Substitutions in a nanobody against a phage XkdN-like protein

The target is a phage XkdN-like protein from Bacillales: MTKKTLSLAELIQEKAKYKLGGETKTVELTVERLNANIIIEIPEVALCMDALDQKDDETGKKADDYLVYTIIKEPNLKDKELQKVYECTEPTDILEQIFTRGEIADISTFALDAAGFKRGTVKVVEELKN

The starting nanobody, numbered sequentially along its chain, is: QVQLVESGGGSVQAGGSLRLSCAASGQTFNIQSYGWFRQAPGKEREGVAALRTILGKPYYADSVKGRFTVSLDNAKNTVYLQMNSLKPEDTALYYCAARLTGIGISLSPEEYDYWGQGTQVTVSA

The two are predicted to dock like this:
Amino acid sequence: MTKKTLSLAELIQEKAKYKLGGETKTVELTVERLNANIIIEIPEVALCMDALDQKDDETGKKADDYLVYTIIKEPNLKDKELQKVYECTEPTDILEQIFTRGEIADISTFALDAAGFKRGTVKVVEELKN
Amino acid sequence: QVQLVESGGGSVQAGGSLRLSCAASGQTFNIQSYGWFRQAPGKEREGVAALRTILGKPYYADSVKGRFTVSLDNAKNTVYLQMNSLKPEDTALYYCAARLTGIGISLSPEEYDYWGQGTQVTVSA
Repeated sequence: MTKKTLSLAELIQEKAKYKLGGETKTVELTVERLNANIIIEIPEVALCMDALDQKDDETGKKADDYLVYTIIKEPNLKDKELQKVYECTEPTDILEQIFTRGEIADISTFALDAAGFKRGTVKVVEELKN
Repeated sequence: QVQLVESGGGSVQAGGSLRLSCAASGQTFNIQSYGWFRQAPGKEREGVAALRTILGKPYYADSVKGRFTVSLDNAKNTVYLQMNSLKPEDTALYYCAARLTGIGISLSPEEYDYWGQGTQVTVSA
């Protein structure tokens, strides 16, 4: 099926259908090793940019930790008792106490992709090229 | 599954320049970042430069900052390392690596999932 050109008239008349943003979006993810789910909030563009701007000591962990710690909503990783039980020095220390580096990397990559930071979101219409 | 093939190595006098290339093939859409690494005889493999495929912010080891430039042609799935003002201590086997997950820029070899076979760079005094 050929997709039609995005209509000016529809954009004007159907703002609620087309307007980006406004709502917080959450996603439930399964952590297979833990046989349990977590709930994350899909990051806004600003948070994605902040995470990608994190400076690091050559490990690359700081950007992932910043994003993942910020977007996990359940369980509440900011809980003071949890932080104390796991003897966290920095708030993000909790991440490696519960999750593997691979799991943290998977969550951050998923979140960035879900927020639209991935290749292939627009494609050339091949039939018009010839 | 990703394959990486480096090229462009060779011998050059100190102060000279070389440009390394790394062609990626296979499931390249999944690559989050590329890194260049090097290993001199008797030393550990060390990170040289890296960048993300999206918002390609380059990162450099202090020893090469200002002399080396990493770049990426996403259309060709090819990453480059322009090496200027080469020194004898830059002599090493240079590796290209690809990282599939994680959004941070890393110079740690253990973060990388796929590796090329390497290309030799030799810098004579």

Every structure and outcome here is a computer prediction, with no laboratory measurement behind it.

We begin in the binder's CDR2 with R52→P. The arginine rests against the target's helical L52 and hydrogen-bonds to its backbone. This candidate is predicted to bind worse than the starting design, our reference. Proline keeps no steady contact, and although CDR3 picks up contacts elsewhere, the likely cost is losing a long side chain that both packs and donates a hydrogen bond.

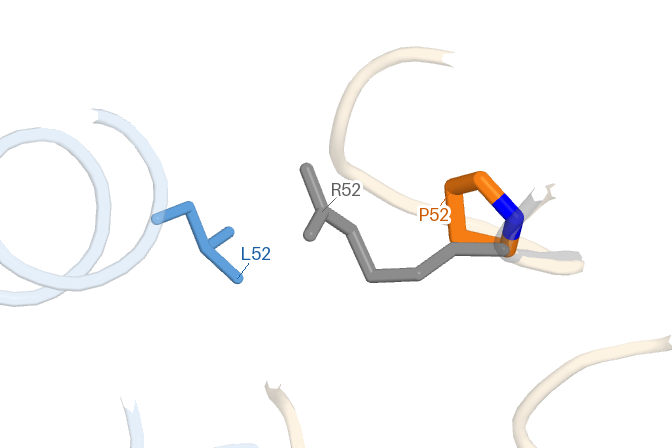
R52→P beside target L52, with the old side chain gray, the new one orange and target residues blue. Dashes in these pictures mark polar contacts in a single prediction; some don't hold up in repeat predictions, and the text doesn't count them.

In CDR3 we try G102→H. The glycine hydrogen-bonds through its backbone to T109 on a target helix. Predicted affinity falls sharply, and the model cannot place the binder with confidence. Perhaps an imidazole ring has no room so close to the helix.

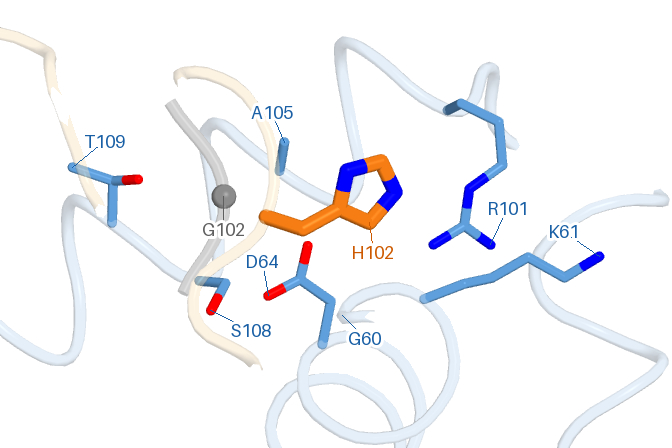
G102→H near target D64, A105, S108 and T109.

The next candidate pairs F29→S in CDR1, where phenylalanine lies against the target's loop residue R119, with G102→S at the glycine bonded to T109. The pair is predicted to destabilize the complex severely. No reliable arrangement emerges, and this candidate alone cannot tell us which substitution is responsible.

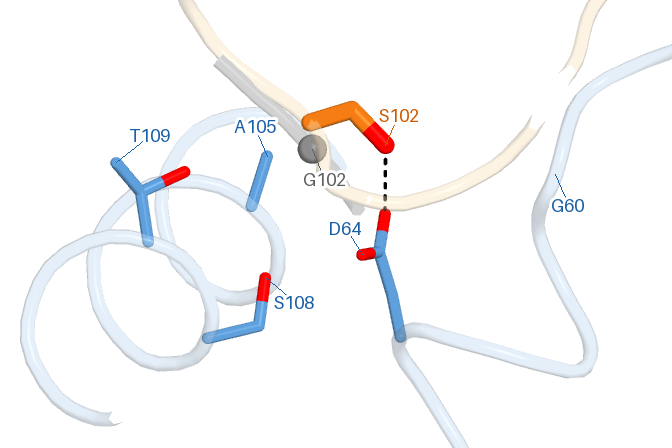
G102→S near target D64, A105, S108 and T109.

G102→R puts a long, positive side chain at that same backbone contact with target T109. It is computed to be highly unfavorable, leaving the binding geometry uncertain. The target's acidic D64 is nearby, but any attraction seems unable to make up for losing glycine.

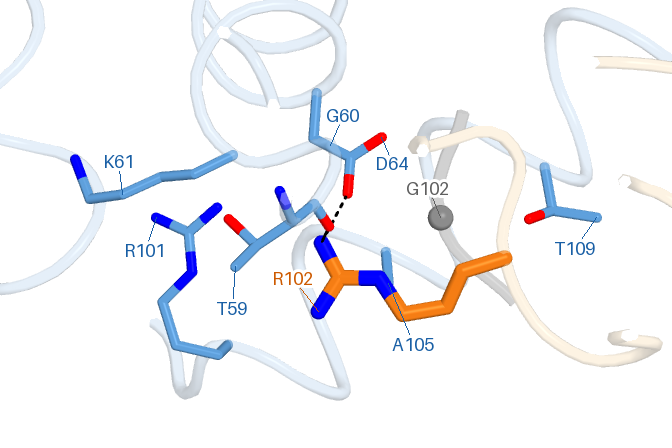
G102→R near target K61, D64, A105 and T109.

G102→W offers the T109 helix a broad aromatic surface in place of glycine's backbone contact alone. This candidate is predicted to bind far worse, again without a trustworthy placement. Charged or aromatic, a large side chain apparently does not fit.

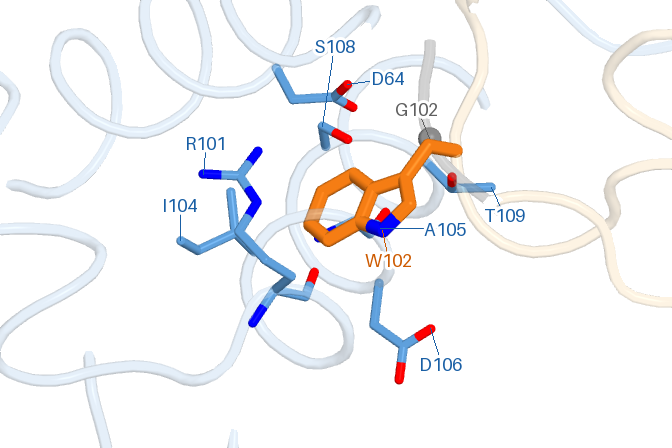
G102→W laid onto the reference's pose, near target A105, D106, S108 and T109.

Further along CDR3, I105→V trims an isoleucine that only grazes the target's loop residues T59 and G60. Predicted affinity rises, and this becomes the reference. Valine brushes the same residues and D57, so the contacts do not explain the gain.

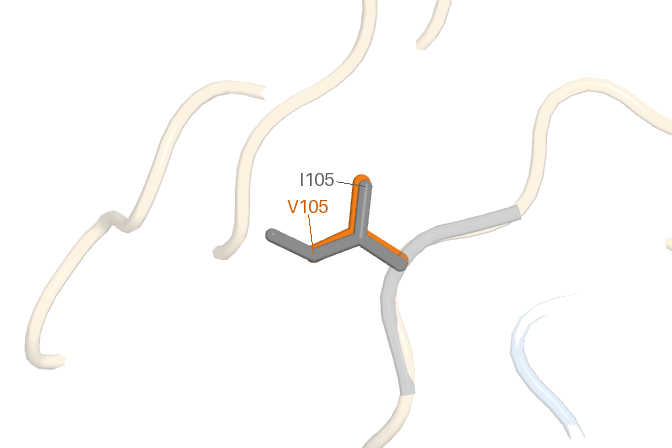
I105→V, with no target residue close enough to be drawn.

On this background we try G102→S alone, a small addition at the backbone contact with target T109. It is predicted to be strongly deleterious, with no dependable model of the complex. So serine here could account for the earlier pair's result without F29→S. Since even a small side chain is costly, the position probably needs glycine's compactness or its unusual backbone freedom.

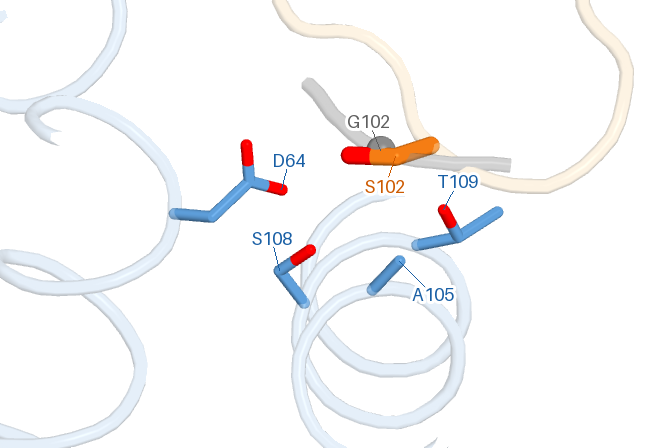
G102→S laid onto the reference's pose, near target D64, A105, S108 and T109.

Now we combine R99→K and G104→S in CDR3. The arginine only just reaches the target's helical D64, while the glycine hydrogen-bonds to it through its backbone. The candidate is predicted to bind worse. Lysine makes no lasting contact. Serine keeps the backbone bond, adds hydrogen bonds with A63 and D64, and packs against G60 and K61, but binder S106 loses its bond to the T59 backbone. We cannot separate the substitutions, though clearly added contacts need not raise predicted affinity.

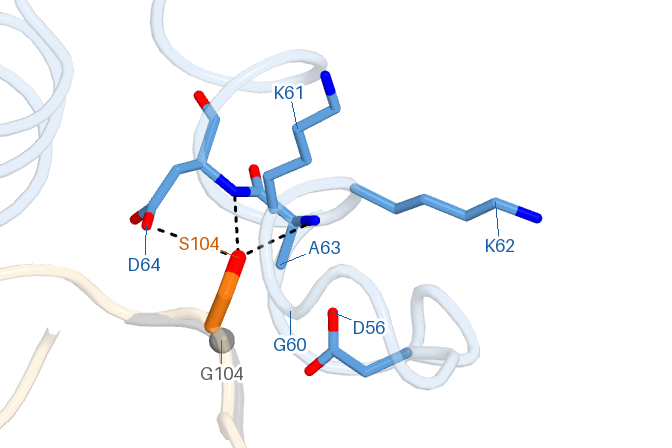
G104→S near target G60, K61, A63 and D64.

Back in CDR1, F29→L replaces the ring lying against target R119 with an aliphatic side chain. It is predicted to be neutral, so the reference stands. Leucine packs against the same arginine, suggesting that nonpolar contact is enough here and the ring is dispensable.

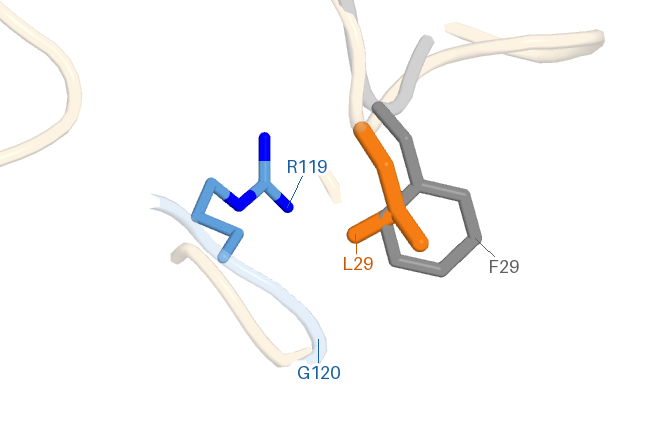
F29→L beside target R119 and G120.

Next come I103→L and V105→L in CDR3. The isoleucine nestles among the target's helical L52, A63, D64, L67, S108 and L112, with a backbone hydrogen bond to D64; the valine skims D57, T59 and G60. Predicted affinity drops steeply, and the binder's position becomes uncertain. Leucine branches farther from the backbone than isoleucine and may fit this pocket poorly, but either substitution could be responsible.

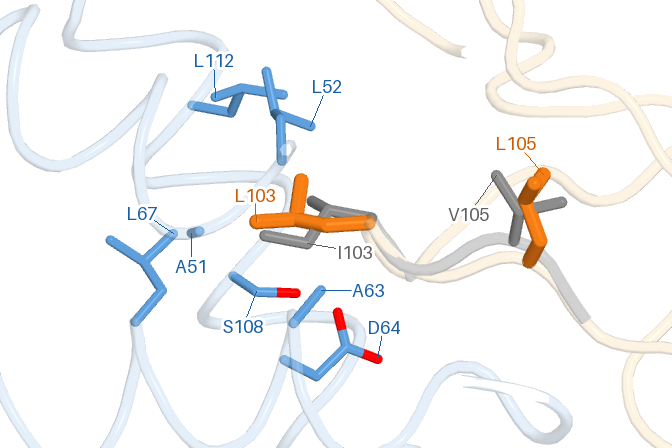
I103→L and V105→L, with target L52, A63, D64, L67, S108 and L112.

We then pair F29→L, at the contact with target R119, with L107→I in CDR3. L107 packs against the target's loop residue E58, and their backbones hydrogen-bond. The pair is predicted to stabilize the complex, and both substitutions enter the reference. Both positions keep their contacts. Because F29→L alone was predicted to be neutral, the gain probably comes from L107→I, whose branching near the backbone may favor an extended shape alongside E58.

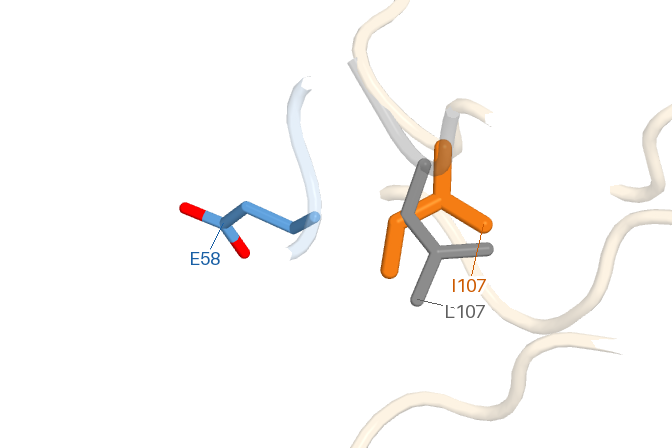
L107→I beside target E58.

In CDR1, Q32→M exchanges a glutamine that rests on target T109 for a less polar residue of similar length. The substitution is computed to be favorable, and we carry it forward. Methionine still packs against T109. It plausibly suits the threonine's methyl group better and avoids burying an amide without a partner.

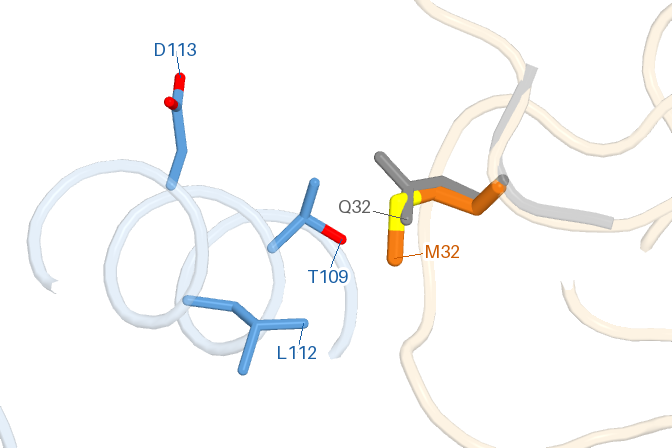
Q32→M near target T109, L112 and D113.

I107→V shortens the CDR3 side chain that lies on target E58 and shares a backbone hydrogen bond with it. Predicted affinity falls. Valine keeps both interactions, but Y59 in the binder's CDR2 loses its packing on D57 and its bond to the E58 backbone. Branching alone is apparently insufficient; isoleucine's extra carbon may help hold this neighborhood together.

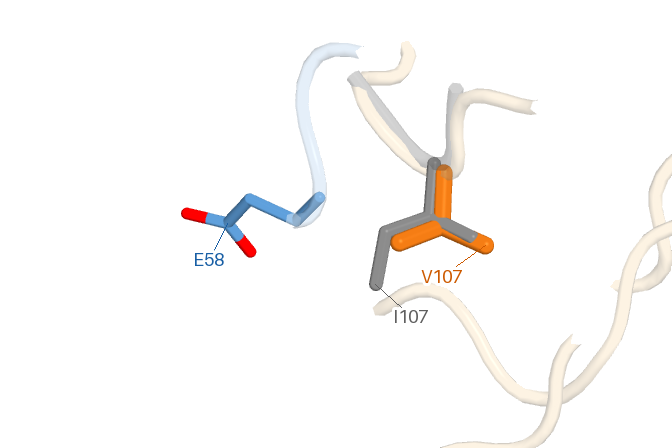
I107→V beside target E58.

G104→N adds an amide side chain at the CDR3 backbone contact with target D64. The candidate is predicted to bind much worse. Asparagine keeps that bond, packs against G60 and D64, and hydrogen-bonds to the G60 backbone. However, binder Y59 and S106 lose their bonds to the E58 backbone, and S106 stops packing on T59. Making room for a side chain probably disturbs the fit along this target loop.

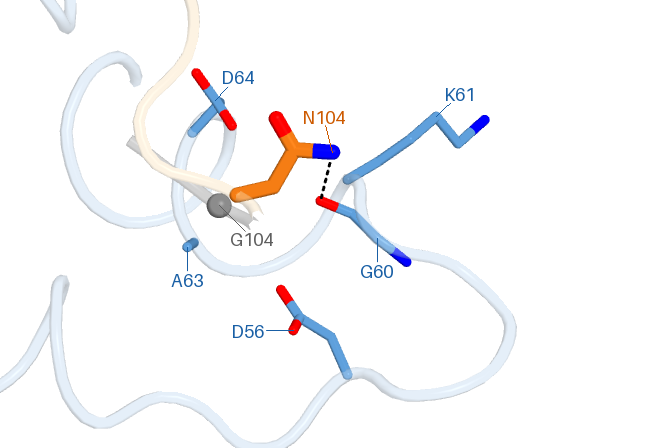
G104→N near target G60, K61, A63 and D64.

G104→E places an acid at the same glycine, whose backbone bonds to target D64. It is predicted to be highly deleterious. The backbone bond survives, but glutamate's negative charge sits close to that of D64. Binder T101 and I103 gain some packing, while binder K57 loses its bond to the target's Q54 backbone and Y59 stops packing on D57 and E58. Repulsion may contribute, but the serine and asparagine candidates also lost contacts with this loop, so crowding is the likelier shared cause.

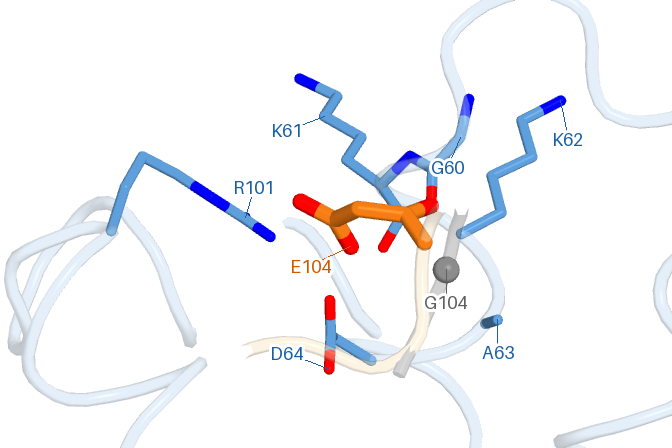
G104→E near target G60, K61, A63 and D64.

The best design carries F29→L, Q32→M, I105→V and L107→I. It is predicted to bind far better than the start, with a confidently modelled interface: QVQLVESGGGSVQAGGSLRLSCAASGQTLNIMSYGWFRQAPGKEREGVAALRTILGKPYYADSVKGRFTVSLDNAKNTVYLQMNSLKPEDTALYYCAARLTGIGVSISPEEYDYWGQGTQVTVSA

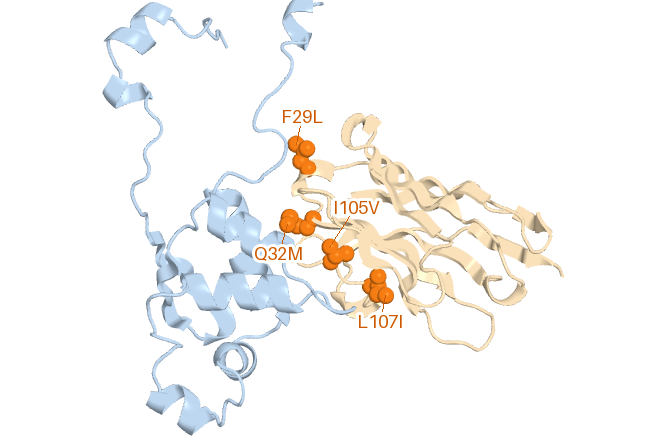
The whole final complex, with the target pale blue, the binder pale orange and the substituted side chains as orange spheres.

What does this target want? The predictions favor a CDR3 whose backbone comes close to the target's helices, with glycine at binder positions 102 and 104 bonding to T109 and D64. Between them, I103 fills a largely hydrophobic pocket and is best kept, although it was never changed alone. Along the target's E58 loop, the modelled interface relies on backbone hydrogen bonds from binder Y59, S106 and position 107, where isoleucine is preferred to leucine or valine. Valine is favored over isoleucine at 105.

Outside CDR3, the predictions favor methionine at binder position 32 against T109, leucine or phenylalanine at 29 against R119, and arginine over proline at 52. They argue against any of the side chains tried at 102 or 104, including an acid beside D64, and against new contacts that come at the expense of the E58 loop.